Editing a nanobody against a Rhodopseudomonas palustris nucleotidyl transferase domain protein

The target, a polymerase nucleotidyl transferase domain-containing protein, has this sequence: MLSDPPAVVKPSDALAAHHDRLDAILATFGMTRPRLFGSVARGEDAPGSDLDLLVDAAPGTSLYDFARAEQALERVLGCRVEIVTAGLLAPDVAARIEADLVPLR

The starting nanobody has this one: EVQLVESGGGLVQPGGSLRLSCAASGRTFSNHAMGWFRQAPGQEREFVALITKSGRSTDYSDSAKGRFTISRDNAKNTVYLQMNSLKPEDTGVYFCAAQNYDNPGAAYWGQGTQVTVSS

In silico complex, binder last:
């Protein structure tokens, strides 16, 4: 009997349950200082929303590493994760997005 | 080698609309977050909009919220900026940017397209 409801997760709830594990997971991929942006950071997330993270990444971090980090976080959190790096963001862009950023701890 | 080419700029009256396009060449950008930035004469480049690689999440500057919409078509390797209710303050060169996985401290940048809002 498949009576379990679909795993439509509200990312803020998943984050509250599992935030202690995120830094360690990201560190295995050379990623640090995770910060929330998007709907979760604004308190506007709903079941099915993405968890959007801004990270610092070590030199030599590859597209493969980002895909693996997202997958590892998705397995823990049960929601989609998308990672953006600070390099896309010029200093004035980082300051604008940082008004929305919420440190994990 | 990565090249981003913006288009769709031009002269428009206040209250008008423009749709900017950014096409990638030499590489598929379905795995890249993308952004739009602008620079007015004598000003520093400023953030306008960001879209994640899937297109499901976006973010905007305060001046763009409610008037501009970023979108992407990964099949066409193209990112768009729909600009409505344009104001003279929106005048500037608009640049497309892409997440740089090879050097995460930087981004790939286009050459820019001019938008002029004047009566």
């Amino acid at each position: 009997m498949l009576s379990d409801p679909p795993a439509v997760v509200k990312p803020s709830d998943a984050l509250a349950a599992h935030h202690d594990r995120l830094d360690a997971i990201l560190a295995t991929f050379g990623m640090t200082r995770p910060r929330l942006f998007g709907s979760v950071a604004r308190g506007e997330d709903a079941p099915g929303s993405d968890l959007d993270l801004l990270v610092d990444a070590a030199p030599g971090t590859s597209l493969y590493d980002f895909a693996r980090a997202e997958q590892a976080l998705e397995r823990v959190l049960g929601c989609r994760v998308e990672i953006v790096t600070a390099g896309l963001l010029a200093p004035d862009v980082a300051a604008r997005i940082e008004a929305d950023l919420v440190p994990l701890r | 080698e990565v090249q981003l080419v913006e288009s769709g700029g031009g002269l428009v009256q206040p209250g008008g609309s423009l749709r900017l396009s950014c096409a990638a060449s030499g590489r598929t950008f379905s795995n890249h977050a993308m952004g739009w930035f602008r620079q007015a004469p004598g000003q520093e480049r400023e953030f306008v909009a960001l879209i994640t690689k899937s297109g499901r999440s976006t973010d905007y500057s305060d001046s763009a919220k409610g008037r501009f919409t970023i979108s992407r078509d990964n099949a066409k390797n193209t990112v768009y900026l729909q600009m409505n209710s344009l104001k003279p303050e929106d005048t500037g060169v608009y640049f497309c940017a892409a997440q740089n996985y090879d050097n995460p401290g930087a981004a790939y940048w286009g050459q820019g397209t001019q938008v002029t809002v004047s009566s």

On the target, the site combines a polar area around Asp50, Asp52, Glu70, Arg80 and Glu82 with greasy surfaces at Phe37, Leu63, Phe66, Val84 and Leu88. The nanobody's CDR2 faces the polar area, while CDR1 and CDR3 mostly meet the greasy ones. Numbering is sequential along each chain and follows no antibody scheme. All edits are to the nanobody. Every structure and binding outcome here is computed, and none is measured.

The first candidate is Tyr101Phe, in CDR3, and the bottom line is that predicted binding is about the same. Either ring lies against the target's Leu63 and Phe66, so the hydroxyl seems to add little in this design. The starting sequence remains the best design so far.

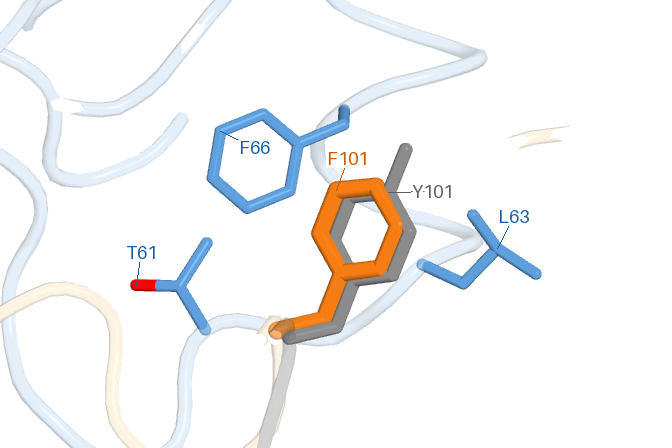
Tyr101Phe beside target Thr61, Leu63 and Phe66, with the old side chain gray, the new one orange and target residues blue. Only one of the repeated predictions is pictured each time, with dashes for its possible hydrogen bonds; a bond that most other predictions lack is treated as absent in the text.

All told, the Thr52Glu variant, in CDR2, is predicted to bind much more weakly. Threonine rests on target Phe37 and Glu82 and hydrogen bonds to the latter, whereas the variant has no reliable placement on the target. A longer, negatively charged side chain probably fits poorly among these acids. Thr52 stays.

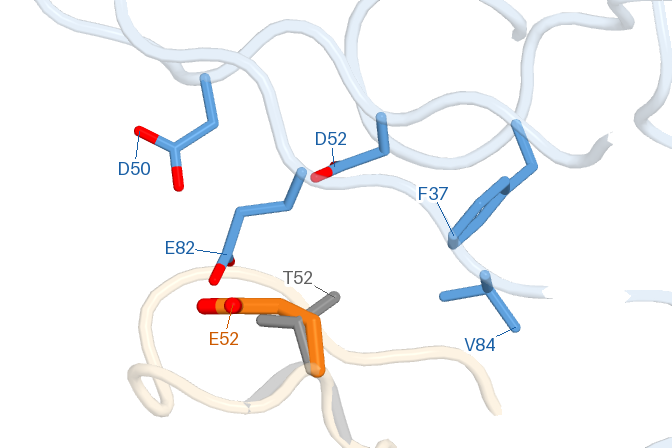
Thr52Glu, laid onto the earlier design's pose, with target Phe37, Asp50, Asp52 and Glu82.

For Ser57Tyr, also in CDR2, the computed call is weakened binding. Serine hydrogen bonds to target Asp52. Tyrosine gives up that bond and leans on target Phe37, Gly38 and Asp52, while the nanobody's Leu50 loses touch with target Phe37. The ring apparently does not make up for a small, well-placed hydroxyl, and the edit is dropped.

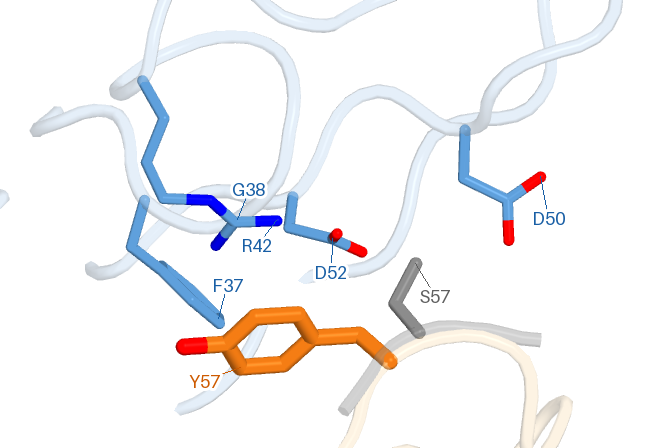
Ser57Tyr with target Phe37, Gly38, Asp50 and Asp52.

Ala98Arg, at the base of CDR3, has the predicted advantage over the best design so far. Alanine and arginine alike only graze target Leu88, so the contacts do not explain the gain. Arg98 is carried forward.

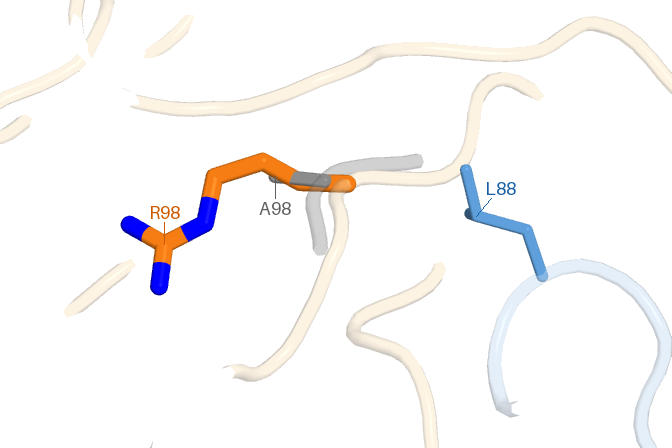
Ala98Arg near target Leu88.

With Asn31Leu in CDR1, the modelled grip is tighter than before. Both residues sit against target Leu63, but the edit swaps a polar amide for a hydrocarbon, which is probably a better partner for a leucine. Leu31 joins Arg98 in the best design so far.

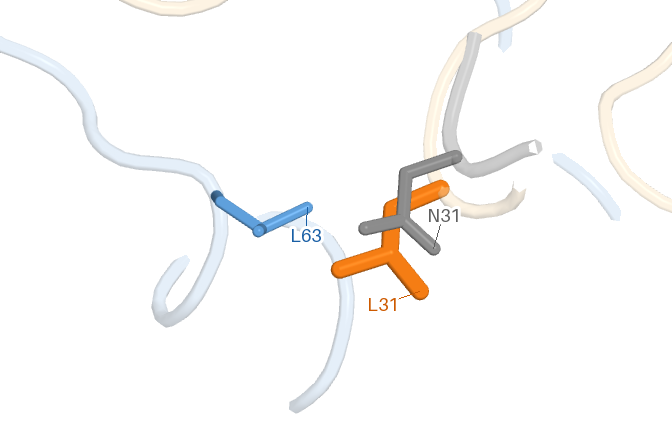
Asn31Leu beside target Leu63.

The predicted verdict on Arg56Ser, in CDR2, is detrimental. Arginine lies along target Asp50 and Arg80 and forms a salt bridge with Asp50, despite the nearby like charge. Serine offers only a hydrogen bond to Asp50, and the nanobody's Lys53 loses its salt bridge to target Glu82. Positive charge and reach both seem useful, so Arg56 stays.

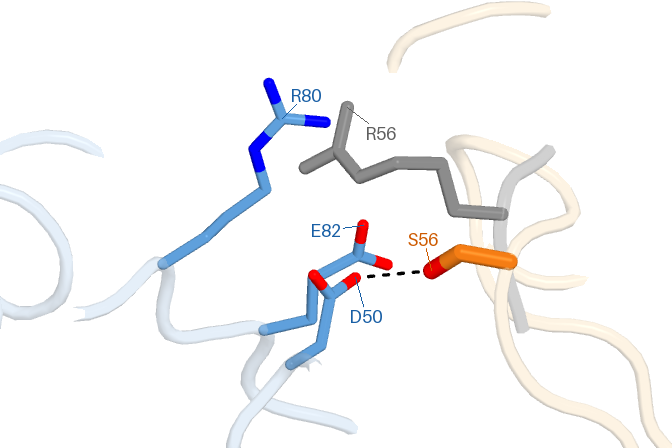
Arg56Ser with target Asp50, Arg80 and Glu82.

The bottom line on Lys53Arg, in the same loop, is poorer predicted binding. Lysine forms salt bridges with target Glu70 and Glu82, and arginine keeps them while also pressing against Glu82. Elsewhere, the nanobody's Leu50 leaves target Val84. The bulkier guanidinium group may shift the loop, though the contacts give no clear cause. Lysine is retained.

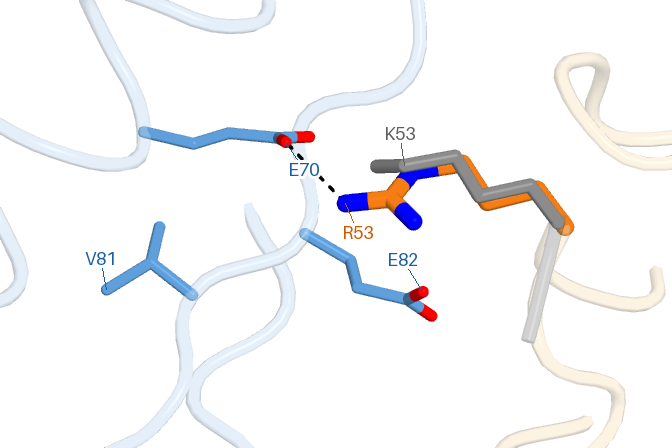
Lys53Arg with target Glu70, Val81 and Glu82.

Taken as a whole, the CDR3 variant Pro104Val is expected to bind far more weakly. Proline nestles against target Ala57, Phe66 and Thr85, and its backbone hydrogen bonds to that of Gly87. Valine makes no lasting contact, and the nanobody's Gln99 and Asp102 also lose their bonds to the target backbone. Since valine is hydrophobic too, proline's rigid ring is probably what matters, holding the loop in shape. Pro104 stays.

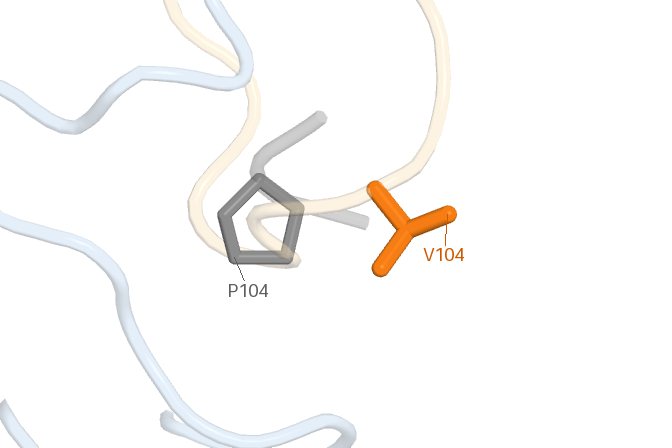
Pro104Val, with the old binder laid onto the new pose and no target residue close enough to draw.

For Gln99Glu in CDR3, the call is weaker predicted binding. Glutamine hydrogen bonds to the backbone of target Ile83. Glutamate instead bonds to the backbone and side chain of Thr85 and touches Val84 and Leu88, while the nanobody's Lys53 loses its salt bridge to Glu82. The new contacts may not repay the cost of putting a charge beside greasy residues. The edit is not kept.

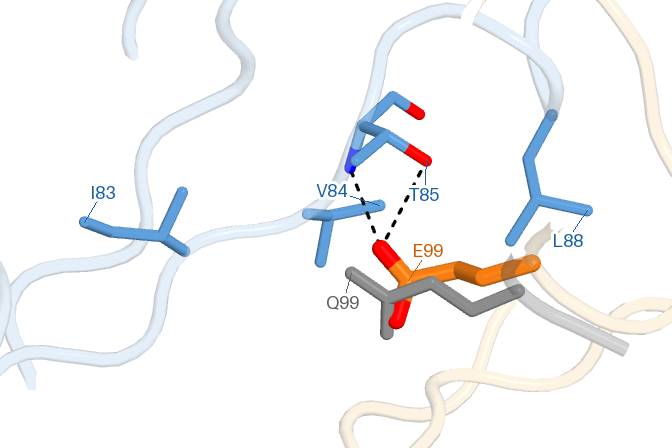
Gln99Glu with target Ile83, Val84, Thr85 and Leu88.

Set against the best design so far, Gly35Ala, at the end of CDR1, comes out ahead in predicted binding. Glycine hardly reaches target Leu88, whereas alanine's methyl group sits against it, plausibly filling a small gap. The backbone of the nanobody's Lys53 also gains a hydrogen bond to target Glu82. Ala35 is carried forward with Leu31 and Arg98.

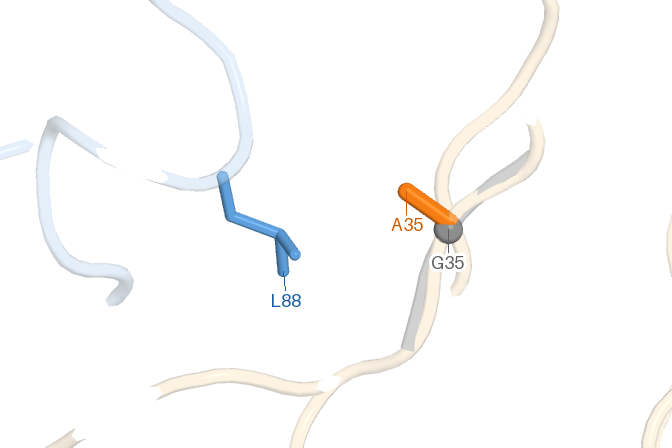
Gly35Ala beside target Leu88.

The Arg56Phe variant's computed hold on the target is much looser. By now, Arg56 forms salt bridges with both Asp50 and Glu82 of the target. Phenylalanine still covers Asp50 and Arg80 but can neither pair with an acid nor hydrogen bond to one, and the nanobody's Lys53 again loses its bridge to Glu82. Bulk alone appears to be no substitute, and arginine stays.

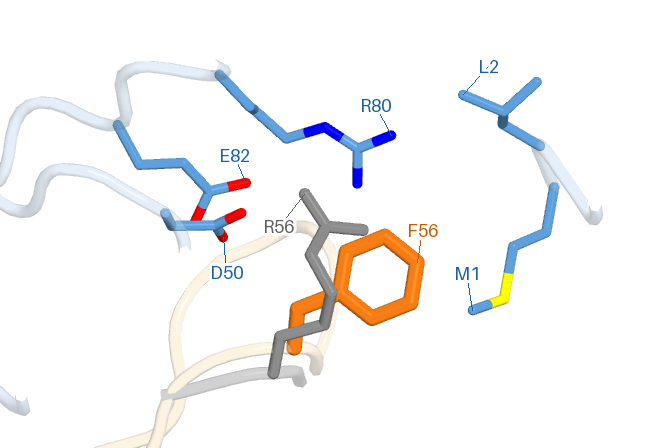
Arg56Phe with target Asp50, Arg80 and Glu82.

Tyr101Phe, tried on the current design, is judged detrimental to predicted binding. Here the backbone of Tyr101 hydrogen bonds to target Thr61. Phenylalanine keeps Leu63 and Phe66 and adds Thr85, but that bond disappears, as do links from the nanobody's Lys53 backbone and Arg56 to target Glu82. The hydroxyl makes none of these bonds, so any effect is likely indirect. An edit that is neutral in one design can be costly in another, and Tyr101 stays.

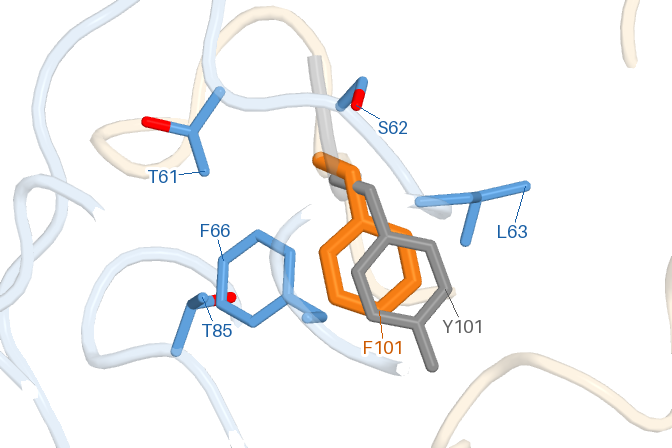
Tyr101Phe with target Thr61, Leu63, Phe66 and Thr85.

For the neighbouring Asp102Tyr, the bottom line is poorer modelled binding. Both residues bond backbone to backbone with target Gly60, and tyrosine also rests against it. The nanobody's Pro104, however, loses contact with target Phe66, suggesting that the large ring disturbs how CDR3 sits. Aspartate is retained.

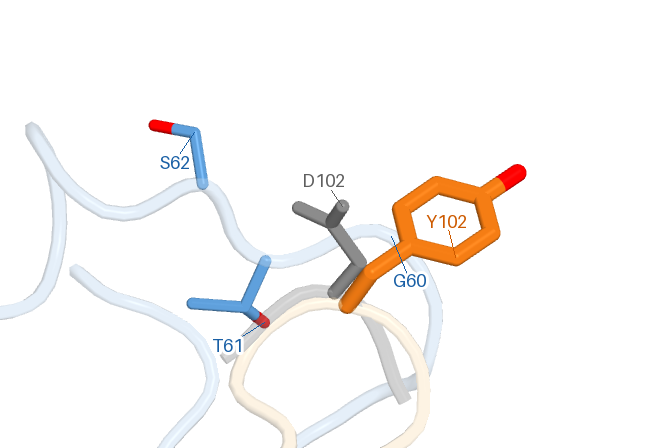
Asp102Tyr with target Gly60, Thr61 and Ser62.

All told, Pro104Ser is predicted to bind more weakly. Serine has no stable contact to replace proline's fit against target Ala57, Phe66 and Thr85. The nanobody's Ala107 takes up a backbone bond to target Gly87, but its Gln99 and Tyr101 lose their bonds to Ile83 and Thr61. As with valine, the loop seems to rearrange without proline, and the edit is dropped.

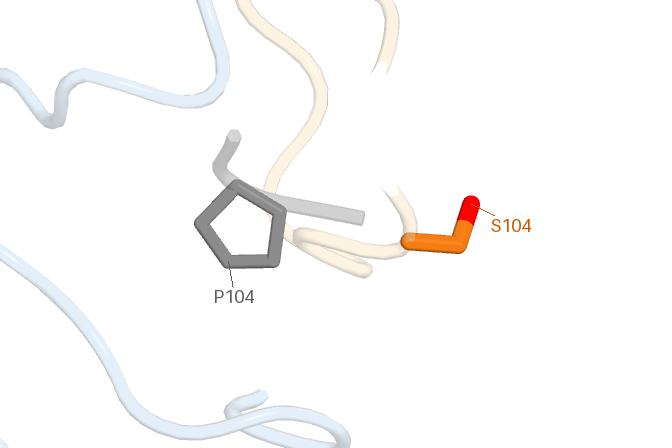
Pro104Ser, with the old binder laid onto the new pose and no target residue near enough to show.

The computed call on Pro104Thr is greatly weakened binding. Threonine touches target Pro59 instead of proline's partners, and over in CDR2, Lys53 and Arg56 both lose their salt bridges to target Glu82. Threonine and valine branch close to the backbone, which may be why they fare worse than serine. Proline is kept.

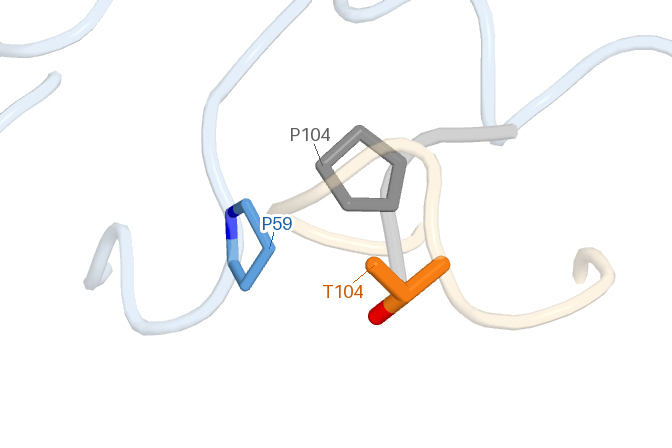
Pro104Thr, with the old binder laid onto the new pose, beside target Pro59.

When Lys53Arg is compared with the current best design so far, the predicted advantage goes to the existing lysine. Arginine again bridges to target Glu70 and Glu82, but it now comes near the positive Arg80 and lacks lysine's backbone bond to Glu82. The nanobody's Arg56 also loses its bridge to Glu82. Both arginine candidates suggest that the slimmer lysine fits better, and it stays.

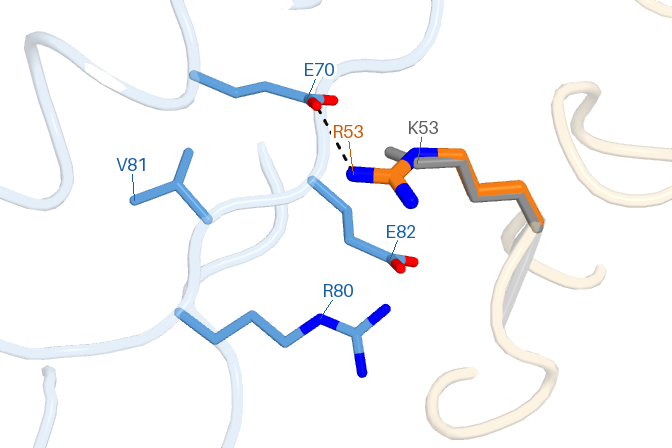
Lys53Arg with target Glu70, Arg80 and Glu82.

With Leu50Phe, at the start of CDR2, the expected grip is far looser. Leucine fits against target Phe37, Leu88 and Leu89, and phenylalanine keeps these and adds Val84. Yet the nanobody's Phe47, Lys53 and Pro104 lose, respectively, contact with target Leu89, the salt bridge to Glu82 and contact with Phe66. Such scattered losses suggest that the ring is too large and props the surfaces apart. Leu50 stays.

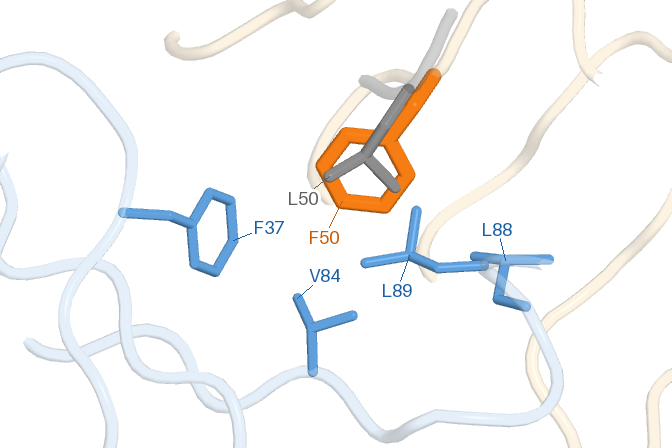
Leu50Phe with target Phe37, Val84, Leu88 and Leu89.

The predicted verdict on Thr52Arg is strongly detrimental. Arginine stays on target Phe37 and gains a salt bridge to Asp52, but threonine's hydrogen bond to Glu82 is gone. So are the Lys53 salt bridge and Ser54 hydrogen bond from the nanobody to that same glutamate. Long side chains of either charge fare badly here, pointing to a need for a compact hydrogen bond donor. Threonine is retained.

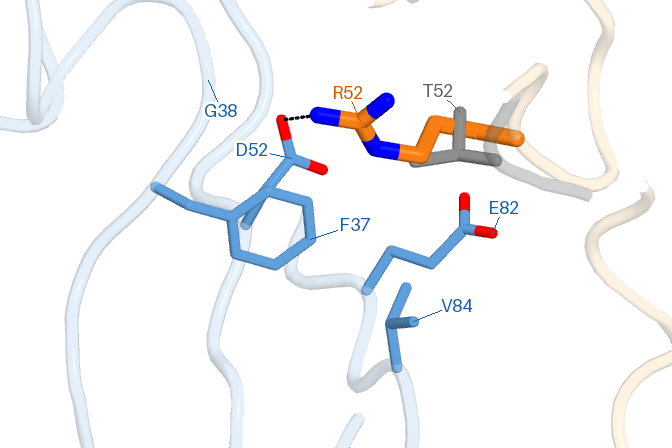
Thr52Arg with target Phe37, Asp52, Glu82 and Val84.

For Arg56Asn, the bottom line is poorer predicted binding. Asparagine touches and hydrogen bonds to target Asp50, but lacks arginine's salt bridges to Asp50 and Glu82. As with serine and phenylalanine, the nanobody's Lys53 loses its own bridge to Glu82, so Arg56 probably helps position the whole loop. The edit is not kept.

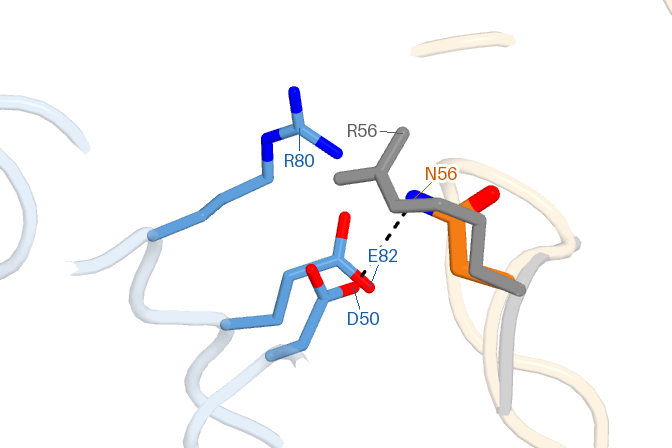
Arg56Asn with target Asp50, Arg80 and Glu82.

The best design overall carries Asn31Leu, Gly35Ala and Ala98Arg. It is predicted to bind far better than the starting nanobody, and its interface is modelled with confidence. Its sequence is: EVQLVESGGGLVQPGGSLRLSCAASGRTFSLHAMAWFRQAPGQEREFVALITKSGRSTDYSDSAKGRFTISRDNAKNTVYLQMNSLKPEDTGVYFCARQNYDNPGAAYWGQGTQVTVSS

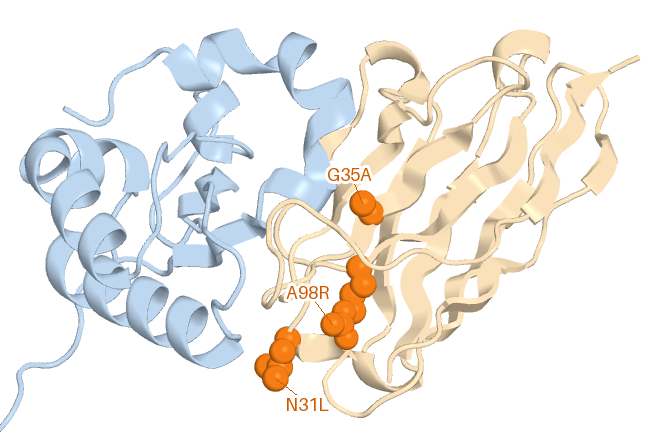
The final complex, with the target pale blue, the nanobody pale orange and side chains that differ from the start as orange spheres.

At the target's acidic patch, the predictions favor a CDR2 that mixes long positive side chains with small hydroxyl-bearing ones. The nanobody's Lys53 pairs with target Glu70 and Glu82, and its Arg56 with Asp50 and Glu82. Its Thr52 and Ser54 hydrogen bond to Glu82, and Ser57 to Asp52. Many of the weaker candidates disturb this network around Glu82, even from a distance.

On the greasy surfaces, the predictions favor nonpolar side chains of modest size: Leu31 against target Leu63, Ala35 against Leu88, and Leu50 among target Phe37, Leu88 and Leu89, backed by the nanobody's framework Phe37 and Phe47. In CDR3 they favor Pro104 against target Ala57, Phe66 and Thr85, Tyr101 over Leu63 and Phe66, a neutral Gln99 bonded to the Ile83 backbone, and Asp102 beside Gly60. Arg98 is preferred too, for reasons the contacts leave open.

The computed results argue against replacing Pro104, removing the charge at nanobody position 56, or putting long charged residues at 52, arginine at 53, an acid at 99 or aromatic rings at 50, 57 and 102. Extra contacts at the edited residue are a poor guide, since they often come with losses elsewhere in the interface.